Researcher: The target is the molecular chaperone Tir from Hyphomicrobiales: MEDFASLVGIPGMAFDDQNICVIEYEELVLEIAFVGEEAGFVVRHPIPPGSLPPTDNALSMLLRANGHSAARGLGSVAFDTERGELAWFDRIALRGLTADGLLAALAWAARGAGLWRRELVRLVDDDRSRTADASAAAGGDGDMMLFRG

The starting antibody Fv, numbered sequentially along each chain, is: VH: DVQLQESGPSLVKPSQTLSLTCSVTGDIDPWFELSWIRKFPGNRLEYMGFVDYTGRAYYNPSLKSRISITRDTSKNQYYLDLNSVTTEDTATYYCANRNGVYWGQGTLVTVSA VL: DIVLTQSPATLSVTPGNSVSLSCRASQSVGNKLHWYQQKSHESPRLLIKYASTLESGIPSRFSGSGSGTDFTLSINSVETEDFGMYFCQQRQIYTATFGGGTKLEIK

Where does it sit?

Modeller: Heavy-chain P30, W31, Y53 and T54 cover the target's H45–P49 stretch and helical residues R117, L120 and V121. The light chain meets target V22, I23, E24 and E27. All structures and outcomes here come from computational prediction of the interface, not from measurement.

Researcher: The first round combines heavy-chain T54S with light-chain Y50T and I93M. T54 rests on target P49, Y50 hydrogen-bonds to E24 and touches E27, and I93 lies against V22 and I23.

Modeller: It ranks far lower than the start, which remains the parent sequence. The antibody has no reliable placement, so no single substitution can be blamed.

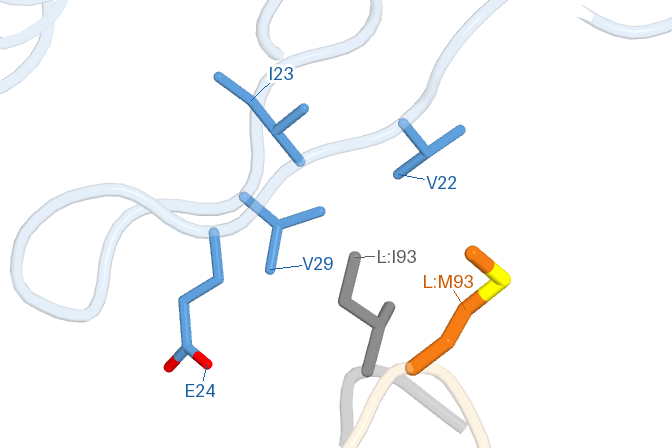
Light-chain I93M overlaid on the parent pose near target V22 and I23, with the old side chain gray, the new orange and target residues blue. Each close-up shows one of several predicted models, with close polar atoms joined by dashes; the text follows the consensus of the predictions, so the two can differ.

Researcher: What about heavy-chain P30M with light-chain K49A and I93P? P30 contacts target P48 and V121, framework K49 grazes E27, and I93 covers V22 and I23.

Modeller: This underperforms badly in silico. Its position on the target is uncertain, leaving the cause open.

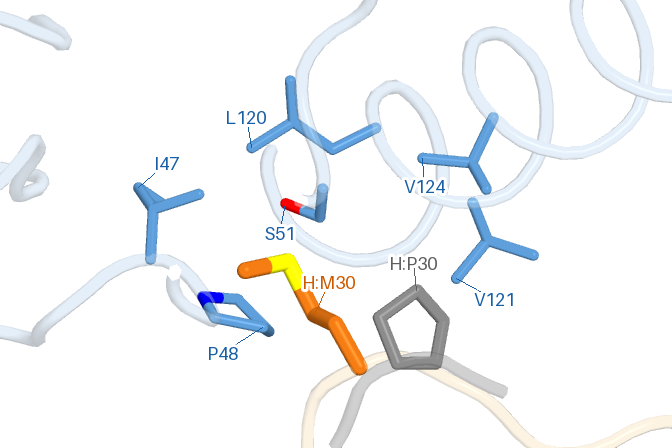
Heavy-chain P30M overlaid on the parent pose near target P48 and V121.

Researcher: And heavy-chain Y53D alone? This CDR-H2 tyrosine lies against target H45, P46 and P48 and hydrogen-bonds to the P46 backbone.

Modeller: It ranks far lower, without a dependable pose. A short, charged side chain probably cannot replace an aromatic ring against prolines.

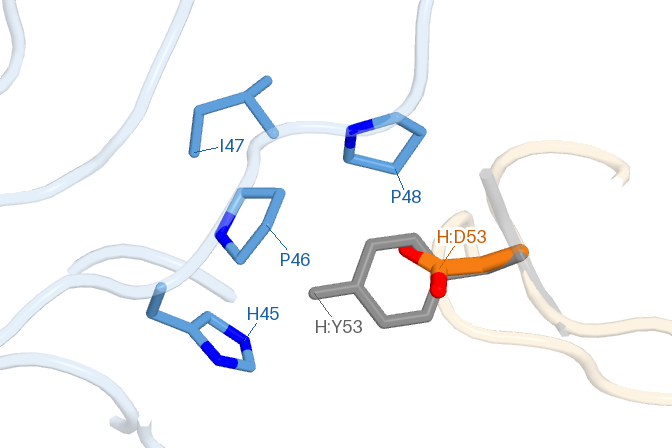
Heavy-chain Y53D overlaid on the parent pose near target H45, P46 and P48.

Researcher: How does heavy-chain Y53T fare at that same spot?

Modeller: It ranks lower. Threonine reaches only target P48 and loses the backbone hydrogen bond. Heavy-chain P30 and W31 gain packing on target S51 and H45, apparently too little to compensate.

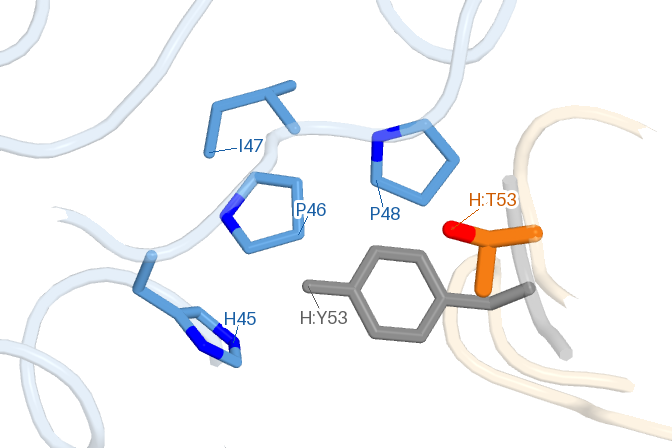
Heavy-chain Y53T beside target H45, P46 and P48.

Researcher: Take heavy-chain P30T with light-chain K49S and Y94I. P30 sits on target P48 and V121, while K49 and Y94 only brush E27 and V22.

Modeller: The variant underperforms by a wide margin in silico, with no trustworthy contacts to explain why.

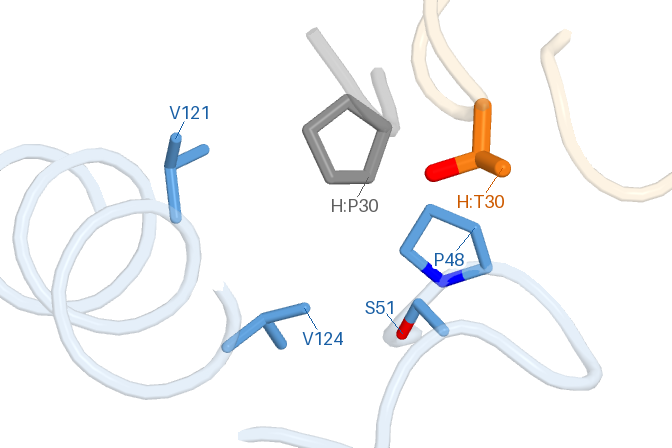
Heavy-chain P30T near target P48 and V121.

Researcher: What does light-chain I93W do alone, where CDR-L3 meets target V22 and I23?

Modeller: It ranks far lower, and the placement becomes unreliable. The bulky indole may not fit where isoleucine does.

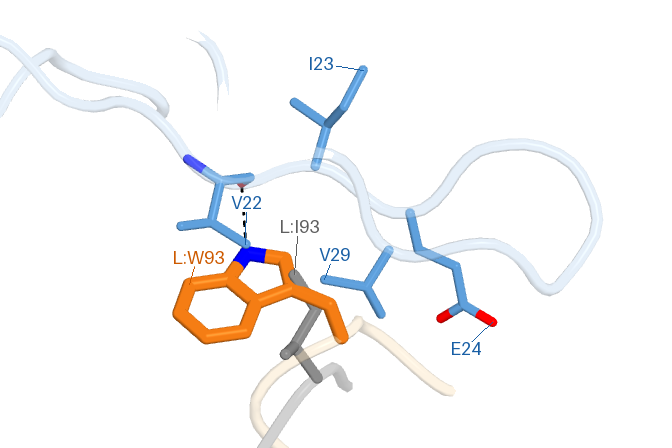
Light-chain I93W near target V22, I23 and V29.

Researcher: And heavy-chain P30I, replacing the CDR-H1 proline against target P48 and V121?

Modeller: It outperforms the start in silico and becomes the parent sequence. I30 contacts target P48, S51, L120 and V124. Heavy-chain D29 gains V121, and W31 gains packing on H45 and I47. Isoleucine plausibly fits this largely nonpolar patch better, outweighing the hydrogen bonds lost from heavy-chain W31 to target H45 and from light-chain Y50 to target E24.

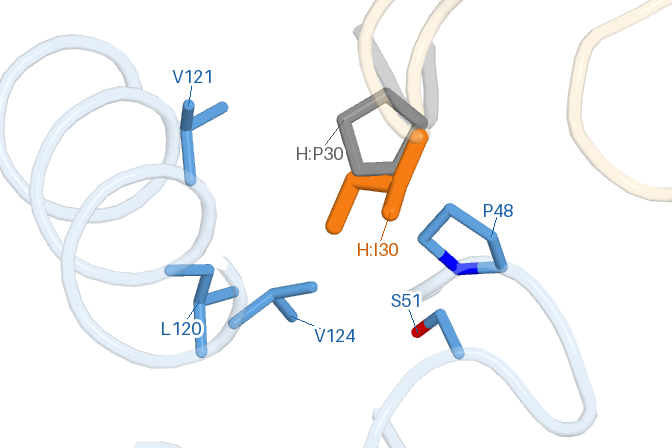
Heavy-chain P30I among target P48, S51, L120 and V124.

Researcher: Next is heavy-chain N99K in CDR-H3, where asparagine just skims target E27.

Modeller: It ranks about level with the parent sequence and is not kept. Lysine forms a salt bridge with E27, but the cost of shedding water may cancel the gain.

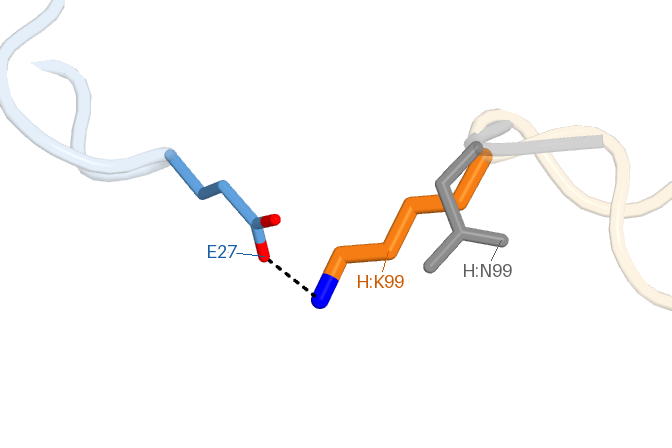
Heavy-chain N99K beside target E27.

Researcher: Consider heavy-chain I30S, Y53F and T54L. I30 spans target P48, S51, L120 and V124, Y53 now hydrogen-bonds to both H45 and the P46 backbone, and T54 touches P49.

Modeller: Together they rank far lower, with no credible pose. Losing isoleucine's bulk or tyrosine's hydroxyl could matter, but the effects cannot be separated.

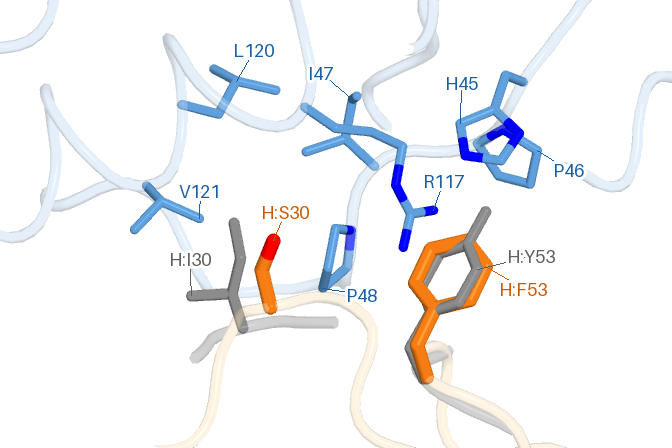
Heavy-chain Y53F and I30S overlaid on the parent pose near target H45, P48 and L120.

Researcher: What of heavy-chain Y53H and T54I with light-chain Y50D? The old residues contact target H45, P46 and P48, then P49, then E27, respectively.

Modeller: This underperforms in silico. The pose shifts, H53 keeps the backbone bond but loses target H45, and I54 lies on P46 and P48. Heavy-chain I30 leaves target L120 and V124, and light-chain D50 approaches the like-charged E27. Repulsion and lost packing may outweigh the new salt bridges elsewhere.

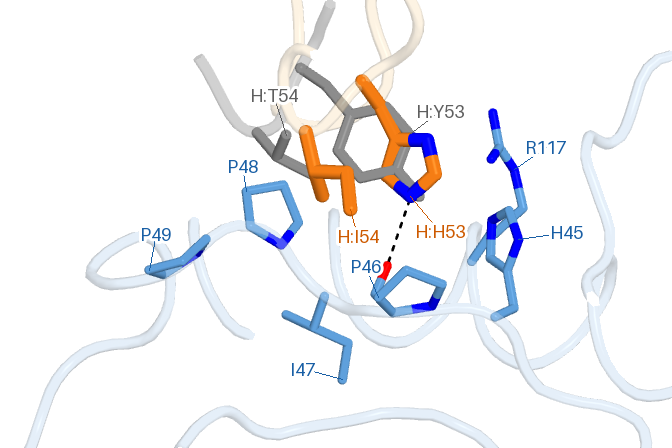
Heavy-chain Y53H and T54I near target H45, P46 and P48.

Researcher: Now heavy-chain T54D with light-chain Y50R and I93L. T54 touches target P49, Y50 touches E27, and I93 now reaches V22, I23, E24 and V29.

Modeller: The set ranks far lower, although D54 pairs with target R83 and R50 with E27. L93 loses E24, light-chain K32 loses its salt bridge to E24, and heavy-chain I30 loses L120. The new charge pairs seem a poor trade.

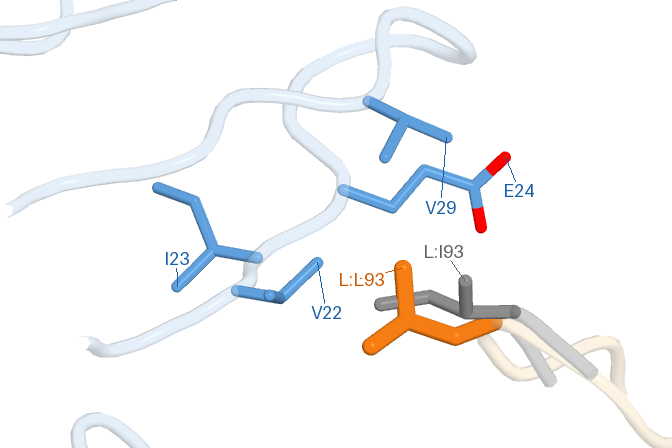
Light-chain I93L among target V22, I23, E24 and V29.

Researcher: How about heavy-chain T54M and N99K with light-chain K32N? T54 rests on target P49, N99 skims E27, and K32 forms a salt bridge with E24.

Modeller: This ranks higher, and all three enter the parent sequence. M54 spreads over target P46, I47 and P49, and K99 pairs with E27. N32 and light-chain Y50 both hydrogen-bond to target E24. Heavy-chain I30 gives up target L120 and V124, and light-chain I93 gives up E24. Since N99K alone is neutral, methionine's flexible nonpolar reach or the bonding around E24 may be responsible, though neither is isolated.

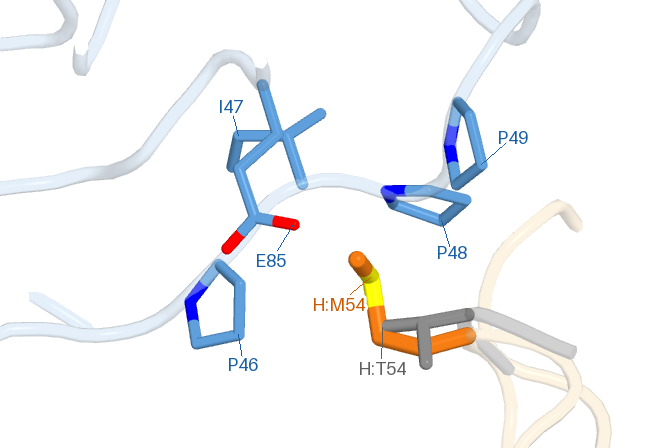
Heavy-chain T54M beside target P46, I47 and P49.

Researcher: Then heavy-chain W31Q and Y53V with light-chain I93V? W31 contacts target H45, I47, P48, R117 and L120 and hydrogen-bonds to the R117 backbone. Y53 holds H45, P46 and P48, and I93 covers V22, I23 and V29.

Modeller: In silico it underperforms heavily, and its placement is doubtful. Shrinking all three side chains probably removes too much packing.

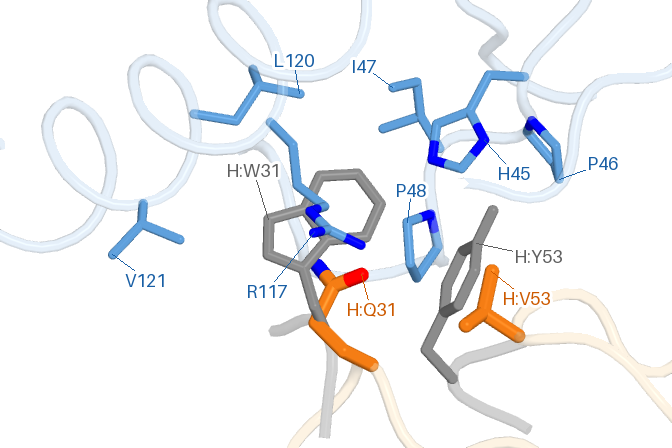
Heavy-chain W31Q and Y53V near target H45, P48 and R117.

Researcher: What about heavy-chain D29W and Y53H with light-chain I93T? D29 touches target V121, while Y53 and I93 hold the contacts just described.

Modeller: That ranks far lower too. Without a reliable pose, the share of each substitution is unknown.

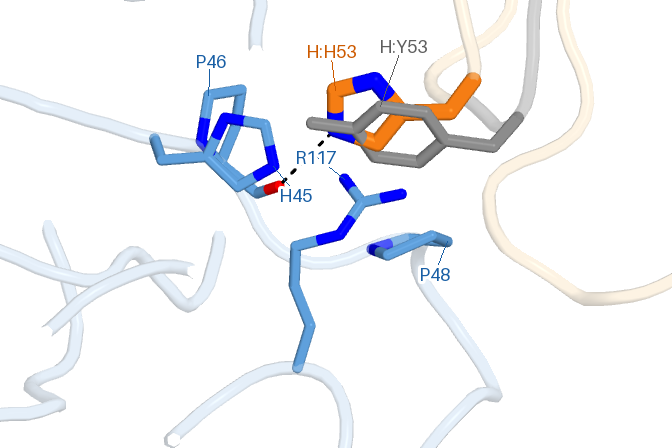
Heavy-chain Y53H near target H45, P46 and P48.

Researcher: Suppose heavy-chain Y53H comes with M54Y and light-chain Y50V. Y53 hydrogen-bonds to target H45 and P46, M54 covers P46, I47 and P49, and Y50 bonds to E24 and touches E27.

Modeller: It falls far below the parent sequence in rank. H53 loses the H45 hydrogen bond, Y54 trades I47 for E85, and V50 keeps only E27. The salt bridge from heavy-chain K99 to target E27 also goes. These losses likely add up.

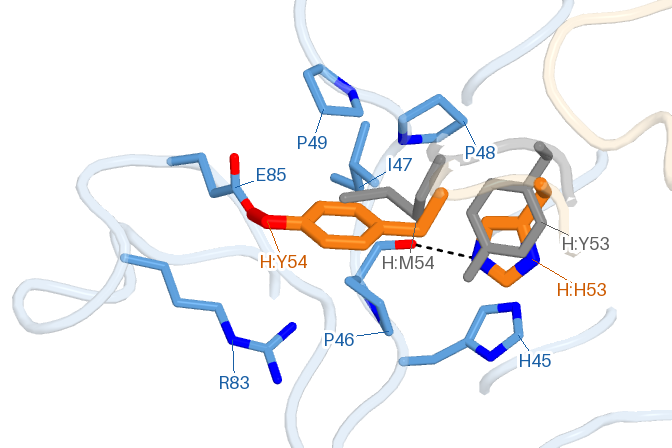
Heavy-chain M54Y and Y53H near target H45, P46, P49 and E85.

Researcher: And heavy-chain Y53D with light-chain Y50G and Y94Q? Y53 sits on target H45, P46 and P48, Y50 meets E24 and E27, and Y94 brushes V22.

Modeller: It underperforms sharply in silico and has no convincing placement. Y53D alone does the same in the starting design, so it may be enough to explain this.

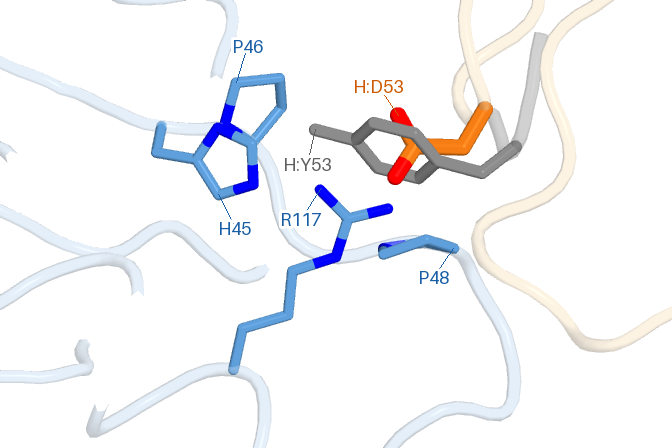
Heavy-chain Y53D near target H45, P46 and P48.

Researcher: Which design comes out best overall?

Modeller: The one with heavy-chain P30I, T54M and N99K plus light-chain K32N. It ranks far higher than the start and has a confidently predicted interface: VH: DVQLQESGPSLVKPSQTLSLTCSVTGDIDIWFELSWIRKFPGNRLEYMGFVDYMGRAYYNPSLKSRISITRDTSKNQYYLDLNSVTTEDTATYYCANRKGVYWGQGTLVTVSA VL: DIVLTQSPATLSVTPGNSVSLSCRASQSVGNNLHWYQQKSHESPRLLIKYASTLESGIPSRFSGSGSGTDFTLSINSVETEDFGMYFCQQRQIYTATFGGGTKLEIK

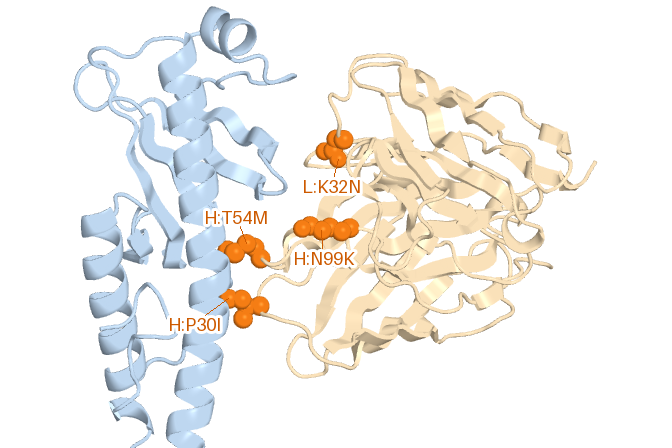
The final complex, with the target pale blue, the antibody pale orange and side chains that differ from the start as orange spheres.

Researcher: So what does this target want from a binder?

Modeller: The predictions favor aromatic and nonpolar packing around target H45–P49. Heavy-chain W31 links that stretch to the helix, and Y53 supplies both a ring and hydrogen bonds. Isoleucine suits heavy-chain position 30, the only gain shown by a lone substitution, and methionine at 54 belongs to the best combination.

Toward target E24 and E27, they favor the hydrogen-bonding light-chain N32 and Y50, with heavy-chain K99 as a compatible charge partner. Light-chain I93 fits the nonpolar strand residues V22, I23 and V29.

They argue against replacing heavy-chain Y53 or light-chain I93 and Y50, since every variant doing so ranks lower, though most carry other substitutions too. They also discourage placing an acid beside target E27 or giving up packing to add salt bridges.